The target is UPF0235 protein COY27_00665, from Candidatus Woesearchaeota. The binder, a nanobody (VHH), meets it at a site formed mainly by the end of a lysine-rich helix and the nearby N-terminus.

Target sequence: MDLNDYIKDGLIKVKVTPNASRTELKFMTKALKLYLQAVPEKGKANAAVIKFFKKEYGLKVEIKSGELSREKVLRVFE

Starting nanobody: QVQLQESGGGLVQAGSSLRLACAATGSISSLSRMGWYRQAPGKQRGMVAIITREGSTLYADSVKGRFTISRDNAKNTVYLQMNSLKPEDTATYYCHAARISDDWDSDDDEDYWGQGTQVTVSS

The two are predicted to dock like this:
């Protein structure tokens, strides 16, 4: 799957599911689902999202909106 | 402890194709993300294409639809198929690999780079 198809105007929309058995990104028809392994605090959940895209794709992102929500919008830096 | 060896660069005319290969050797079992970056004279090194161990990809907008990254995990080799080459694709192409820590709270990632292979596209 090509992550480019999920970047619109420099933004990525992702639904985050914490406390998963493993960390993985699922490519759904028009959405991304990010499963995060055990994250005990919401502040750590946001850091884990940012770290995931850096580790897996070398992609620098920040949380543009949805800091307290499972549905997040990420801004992509180049 | 990881060496990356690029091959396949050269001088071609616009519209031509080239295929780059990068073979990884050394302590390769923990490598995860691999990819290609390029740098033209006077420009910063930029991402061209990334492939994860699971085979998902990310491309620079300028190459999407023309370039295809692929990975042979059995050979620890990543390929870049470059079609419909343009003079703007002229650059030194660097293979890249990352070792990603198992500790999600850790910032200890290591990046490995090849020495580069020149691609020159004439009009």
């Amino acid at each position: 799957m090509d992550l480019n198809d999920y970047i619109k105007d420099g933004l990525i929309k992702v639904k985050v599911t914490p406390n998963a058995s493993r960390t993985e990104l699922k490519f759904m028809t028009k959405a991304l689902k990010l499963y995060l392994q055990a994250v005990p605090e919401k502040g750590k959940a946001n850091a884990a999202v940012i770290k995931f895209f850096k580790k897996e794709y070398g992609l620098k992102v920040e949380i543009k909106s949805g800091e307290l929500s499972r549905e997040k919008v990420l801004r992509v830096f180049e | 402890q990881v060496q990356l060896q690029e091959s396949g660069g050269g001088l071609v005319q616009a519209g031509s194709s080239l295929r780059l290969a990068c073979a990884a050797t050394g302590s390769i079992s923990s490598l995860s993300r691999m990819g290609w970056y390029r740098q033209a004279p006077g420009k910063q090194r930029g991402m061209v294409a990334i492939i994860t161990r699971e085979g998902s990809t990310l491309y620079a907008d300028s190459v999407k639809g023309r370039f295809t990254i692929s990975r042979d995990n059995a050979k620890n080799t990543v390929y870049l198929q470059m079609n419909s080459l343009k003079p703007e694709d002229t650059a030194t192409y660097y293979c890249h690999a990352a070792r990603i820590s198992d500790d999600w709270d850790s910032d200890d990632d290591e990046d490995y780079w090849g020495q580069g292979t020149q691609v020159t596209v004439s009009s």

Residues are numbered sequentially along each chain, not by an antibody scheme. At the start, the binder's CDR2 lies against the target's N-terminus and Y57, CDR1 reaches the end of the helix, and an acidic CDR3 faces target K51 and K55. All structures and outcomes here are computed, and none has been confirmed by experiment. Each trial makes substitutions in the running best, initially the starting nanobody, and is judged against it.

Trial 1 makes R33G/S106R, and predicted affinity decreases sharply. In CDR1, R33 hydrogen-bonds to the backbone of target K54 and K55 and rests against target Y57, none of which glycine can do without a side chain. In CDR3, S106R adds positive charge near target K51. Either change could explain why the variant has no reliable placement on the target.

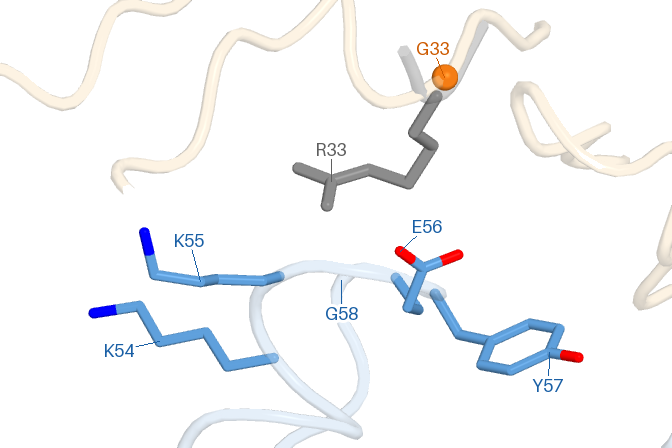
R33G is overlaid on the earlier pose beside target K54, K55 and Y57, with the old side chain gray, the new residue orange and the target's residues blue. The close-ups each come from a single predicted structure, whose polar contacts are dashed; the description keeps to bonds found in a majority of the models.

Trial 2, T52E/Y59M in CDR2, is predicted to diminish binding greatly. Binder T52 touches target E56 and Y57, so a glutamate there probably meets repulsion from E56. Y59M removes the ring that lies against target D2. The variant's position is too uncertain to show new contacts.

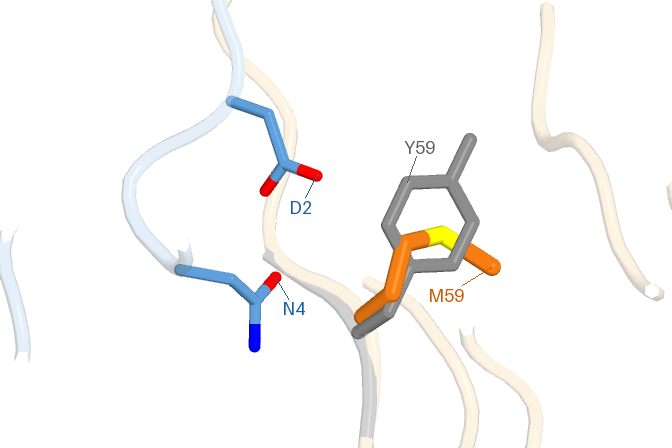
Y59M is overlaid on the earlier pose near target D2 and N4.

With R33H/L58I in trial 3, the modelled interaction gets much weaker, and no dependable complex emerges. Histidine probably cannot match arginine's reach to the target backbone. In CDR2, L58 nestles among target L3, N4, Y57 and L59, where isoleucine, branching closer to the backbone, may fit differently.

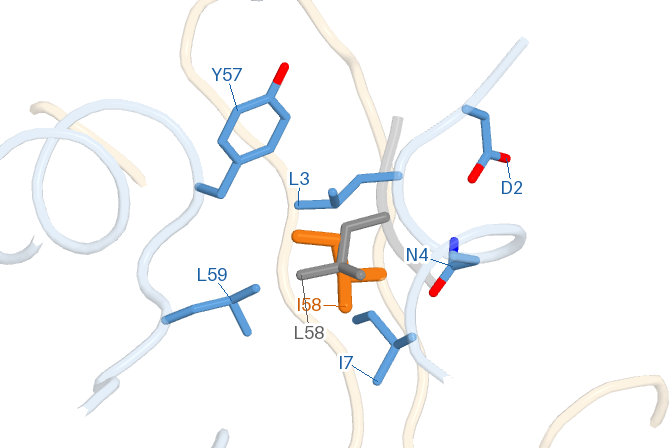
L58I is shown among target L3, N4, I7, Y57 and L59.

Trial 4 combines R33F/S56D/L58T, and predicted affinity is far lower. Phenylalanine cannot donate R33's hydrogen bonds, aspartate puts a charge in CDR2 beside the rings of target F27 and Y57, and threonine offers less hydrophobic surface than leucine. Without a trustworthy bound structure, all remain possible causes.

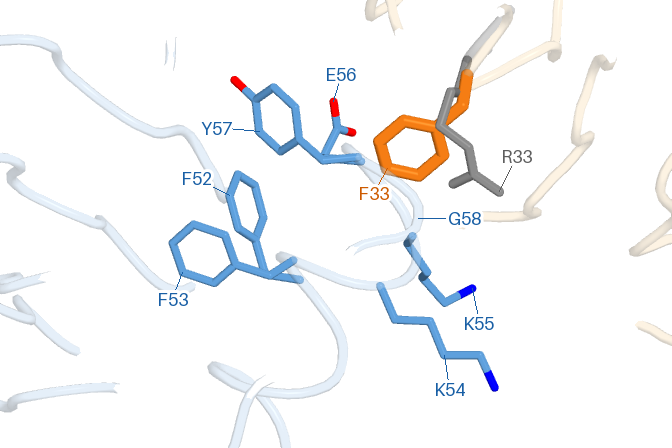
R33F is superimposed on the earlier pose beside target residues F52 through G58.

The S32N/L58N/W104F variant of trial 5 is expected to be a much weaker binder. S32 in CDR1 has no consistent target contact, and W104 in CDR3 bonds to target K51 through its backbone. That makes the polar asparagine in L58's largely hydrophobic niche a plausible cause, though the variant cannot be placed reliably.

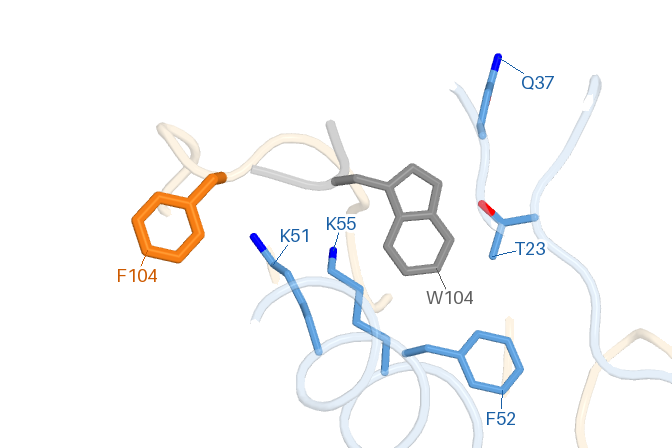
W104F is overlaid on the earlier pose near target T23, Q37 and K51.

In trial 6, T57S/L58F/D107N, predicted affinity decreases steeply. Binder T57 pairs its backbone with that of target M1 and L3, an extended arrangement that serine may support less well. D107N gives up the charge behind a salt bridge to target K51. The bound arrangement is uncertain, so the fit of the new ring at binder position 58 cannot be judged.

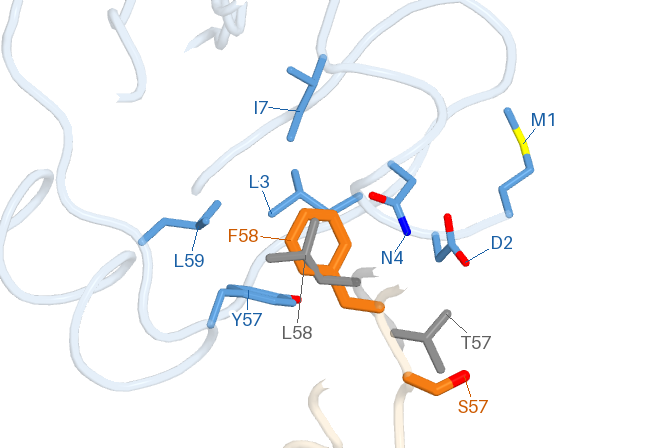
L58F and T57S appear with target M1, L3, N4, Y57 and L59.

Trial 7 brings T57Q/Y59F, and the modelled interaction gets far weaker, with no settled binding position. Both original residues hydrogen-bond to the target's N-terminal segment through their backbones, which the replacements could in principle also do. The contacts therefore leave the loss unexplained.

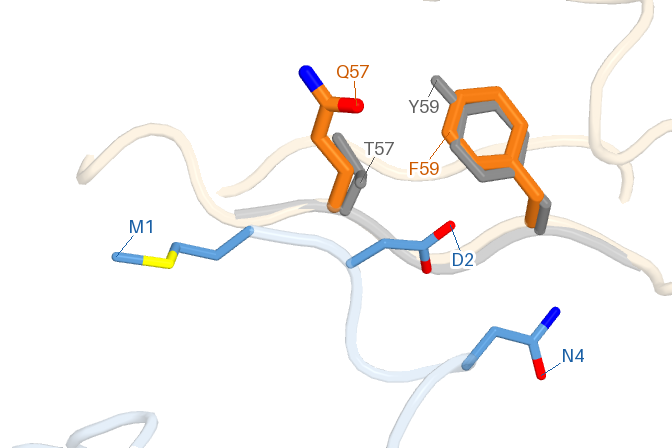
T57Q and Y59F are drawn beside target M1, D2 and N4.

Trial 8, I100H/D105R in CDR3, is predicted to boost binding and becomes the running best. Where I100 only leans on target K55, histidine also hydrogen-bonds to its backbone. Binder R105 keeps the aspartate's backbone bond to target K51, although neighboring W104 loses its own. The histidine's bond is a plausible source of the gain, but the credit belongs to the pair.

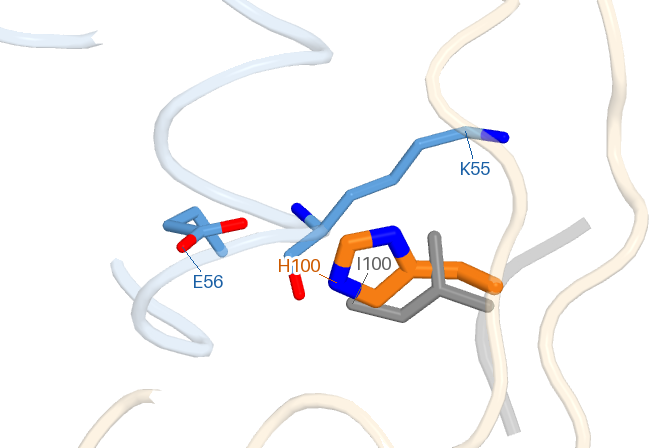
I100H is shown next to target K55 and E56.

With E54Q/D109Y in trial 9, predicted affinity increases, and both substitutions are carried forward. In CDR2, E54 sits close to the like charge of target E56, whereas neutral glutamine just grazes target R22 and E56. In CDR3, D109Y trades a salt bridge with target K55 for a faint touch, and binder R33 loses its bond to target K54. Relief of repulsion may outweigh these losses.

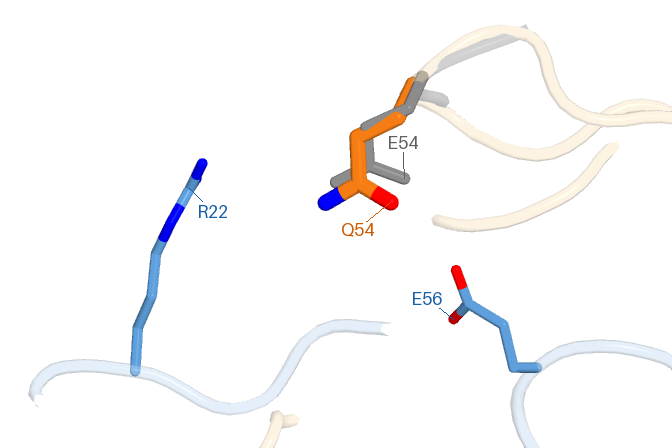
E54Q appears with target R22 and E56.

Trial 10 makes S56Y/W104D, and predicted affinity is essentially unchanged, so the running best stays. Binder Y56 lies against target M1 and F27 but lacks the serine's hydrogen bond to target Y57. Binder W104, by now resting on target K44 and A48, gives way to an aspartate that hydrogen-bonds to target T23 and the backbone of Q37 and A38. Gains and losses may cancel, especially as polar groups must shed water to form such bonds.

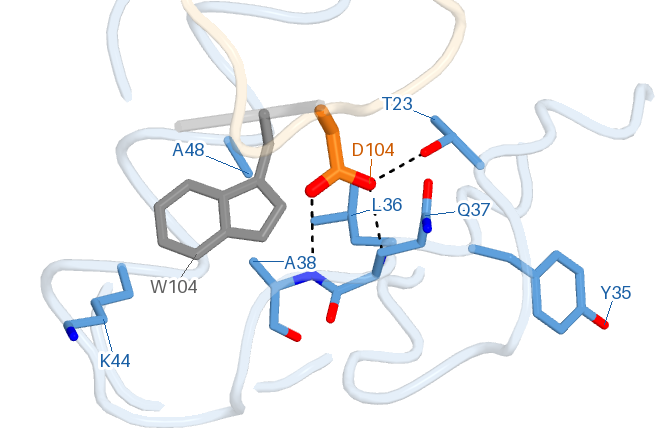
W104D is shown among target T23, L36, Q37, A38, K44 and A48.

For I50W/Q54Y/S56Y in trial 11, predicted affinity is much lower, and no convincing complex forms. All three substitutions put large rings into CDR2. Since S56Y is tolerated in trial 10, suspicion falls more on the combined bulk or on tryptophan crowding target Y57, against which binder I50 sits.

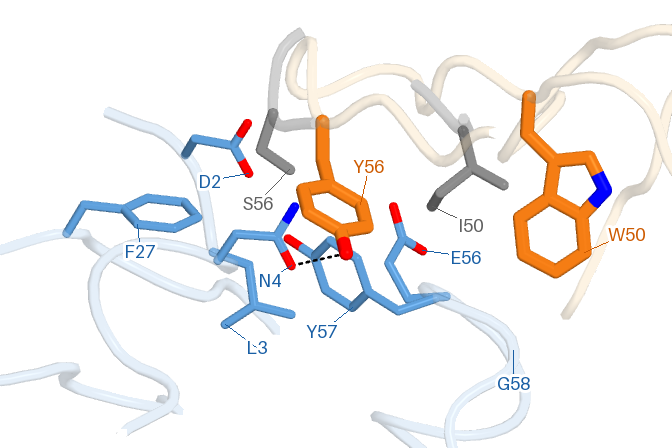
S56Y and I50W are drawn with target L3, F27, E56 and Y57.

Trial 12, R33F/Y59Q/W104Y, is expected to give a far weaker binder. It removes the arginine that bonds to the backbone of target K55, takes away the ring beside target D2, and shrinks the ring on target K44 and A48. The placement is unreliable, but the result matches the earlier losses when R33 is replaced.

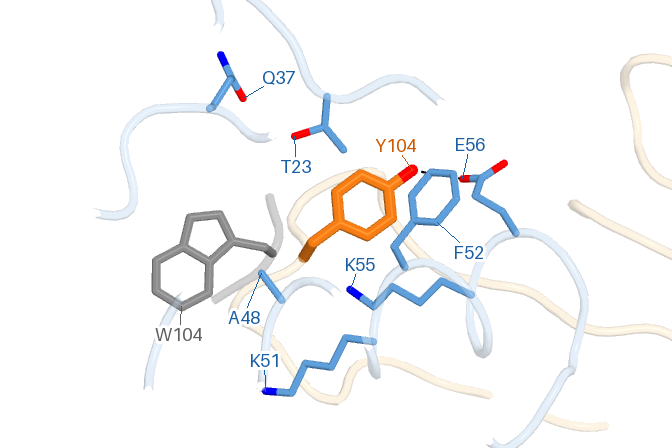
W104Y is superimposed on the earlier pose near target T23, Q37, A48 and K51.

In trial 13, R33F/I50R/D108A, the modelled interaction gets much weaker. Binder F33 touches target E56 but loses the arginine's bond to the K55 backbone and its contact with Y57. D108A removes a salt bridge that the running best makes from CDR3 to target K55. Binder R50 gains a hydrogen bond to the backbone of target Y57, apparently too little to compensate.

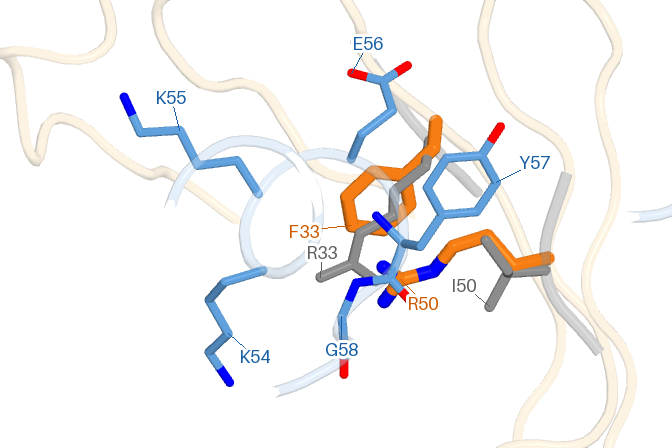
R33F and I50R appear beside target residues K54 through G58.

Trial 14 makes H100I/R105D, and predicted affinity decreases. This reverses trial 8: isoleucine still touches target K55 but cannot hydrogen-bond to its backbone, and the salt bridge from binder D108 disappears too. Binder position 105 bonds to target K51 with either residue, which points toward the histidine as the important member without isolating it.

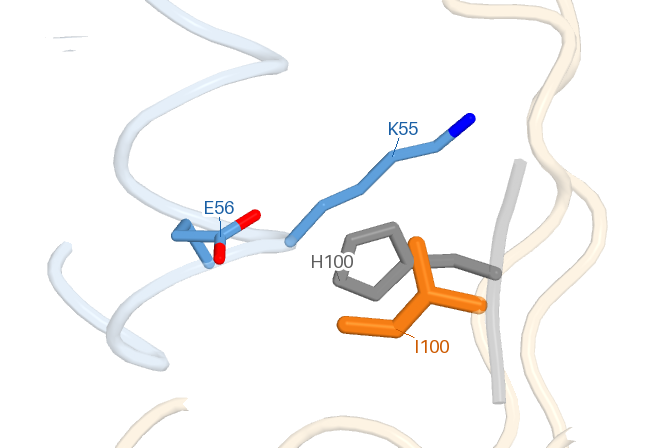
H100I is drawn beside target K55 and E56.

With T52A/D103A/R105Y in trial 15, the modelled interaction stays about as strong, and the running best is kept. Binder A52 retains contact with target Y57 while losing E56. Binder positions 103 and 105 keep their bonds to target K55 and K51, respectively. Those bonds come from the binder's backbone, which probably explains why such different side chains are tolerated.

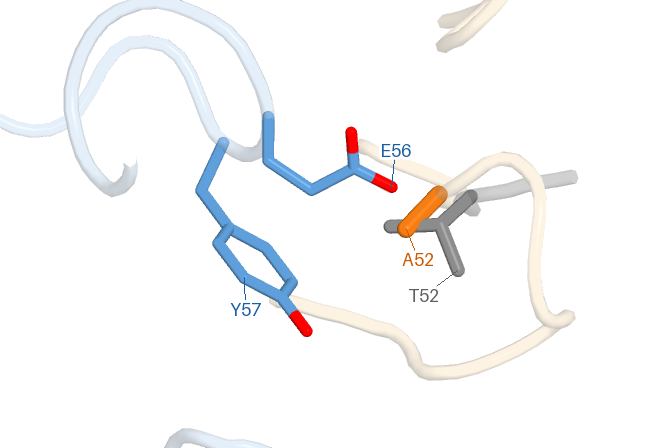
T52A is shown with target E56 and Y57.

Trial 16 combines L58Y/Y59S/D108F, and predicted affinity is higher, making this the running best. Binder Y58 keeps leucine's contacts with target L3, N4 and L59, exchanges Y57 for I7, and hydrogen-bonds to target E78. Tyrosine seems to suit a hydrophobic niche with an acid at its rim; the phenylalanine of trial 6 lacks that hydroxyl, though it also comes with different substitutions. Binder S59 preserves the backbone bond to target N4, and framework M47 now meets target G58. The gain comes despite F108 only brushing target K55 and framework K64 losing its salt bridge to target D5.

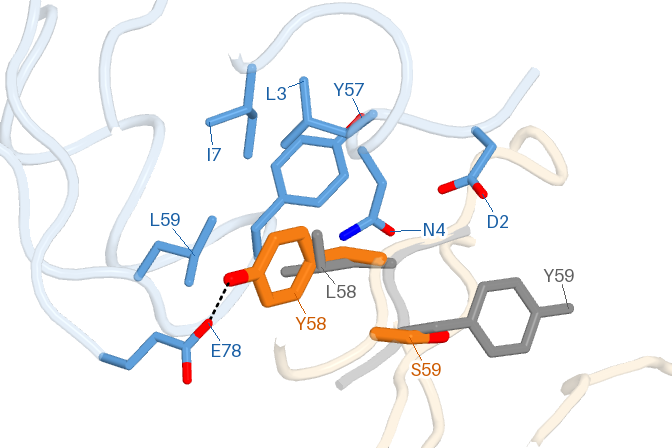
L58Y and Y59S appear among target L3, N4, I7, L59 and E78.

Trial 17, I50W/S106D, is predicted to diminish binding sharply. Binder W50 still lies against target Y57 and even hydrogen-bonds to its backbone, while binder D106 keeps the serine's backbone bond to target K55. Binder M47, however, parts from target G58. The contacts explain little of so large a drop, although tryptophan may be crowding its neighbors, as suspected in trial 11.

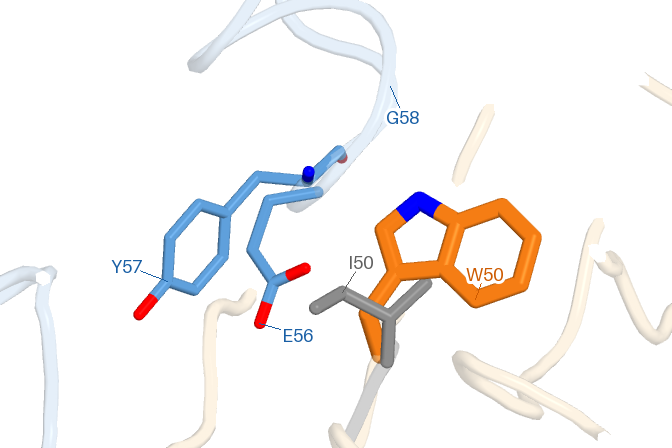
I50W is drawn with target E56, Y57 and G58.

For R33Y/S56W/D107Q in trial 18, predicted affinity is far lower, and the binder has no well-defined position. R33Y removes the group that now bonds to the backbone of target K55 and E56. S56W puts a bulky ring beside target F27 and Y57, and D107Q forfeits the salt bridge to target K51. Any of these could contribute.

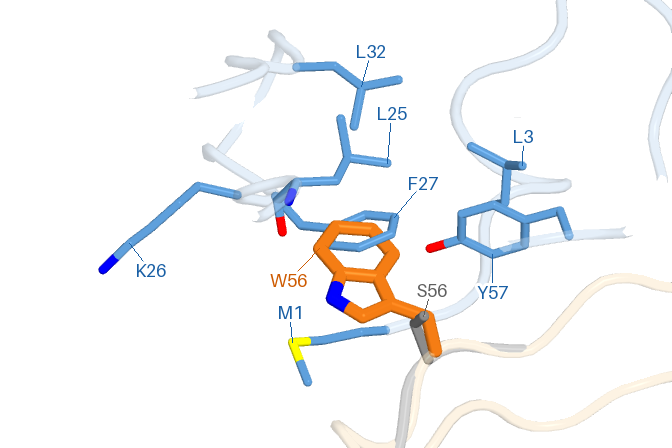
S56W is overlaid on the earlier pose near target M1, L3, F27 and Y57.

The best design overall comes from trial 16. It carries E54Q/L58Y/Y59S/I100H/D105R/D108F/D109Y and is expected to be a much stronger binder than the starting nanobody, with a confidently modelled interface.

Final sequence: QVQLQESGGGLVQAGSSLRLACAATGSISSLSRMGWYRQAPGKQRGMVAIITRQGSTYSADSVKGRFTISRDNAKNTVYLQMNSLKPEDTATYYCHAARHSDDWRSDFYEDYWGQGTQVTVSS

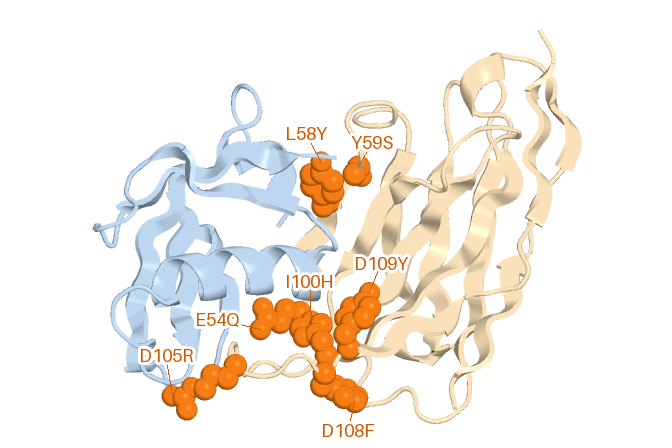
The whole final complex is shown with the target pale blue, the binder pale orange and the side chains that differ from the start as orange spheres.

The predictions favor a binder that donates hydrogen bonds to the backbone at the end of the target helix, around K55 and E56, as binder R33 and H100 do. They also favor modestly sized side chains around target Y57, supplied by binder I50, T52 and S56. Along the target's N-terminus, binder T57 pairs backbone to backbone, and Y58 offers a ring for the hydrophobic niche and a hydroxyl for target E78. Charge appears best matched locally, with neutral binder Q54 near target E56 and acidic binder D107 opposite target K51. Binder positions 103 and 105, which use their backbones, seem more permissive.

The predictions argue against replacing binder R33 or putting tryptophan or arginine at position 50, since every such variant fares far worse. Changing binder T57, neutralizing D107, placing an acid at position 52 or putting a small polar residue at 58 also accompanies large predicted losses. Because every trial changes several residues together, each of these preferences remains an inference.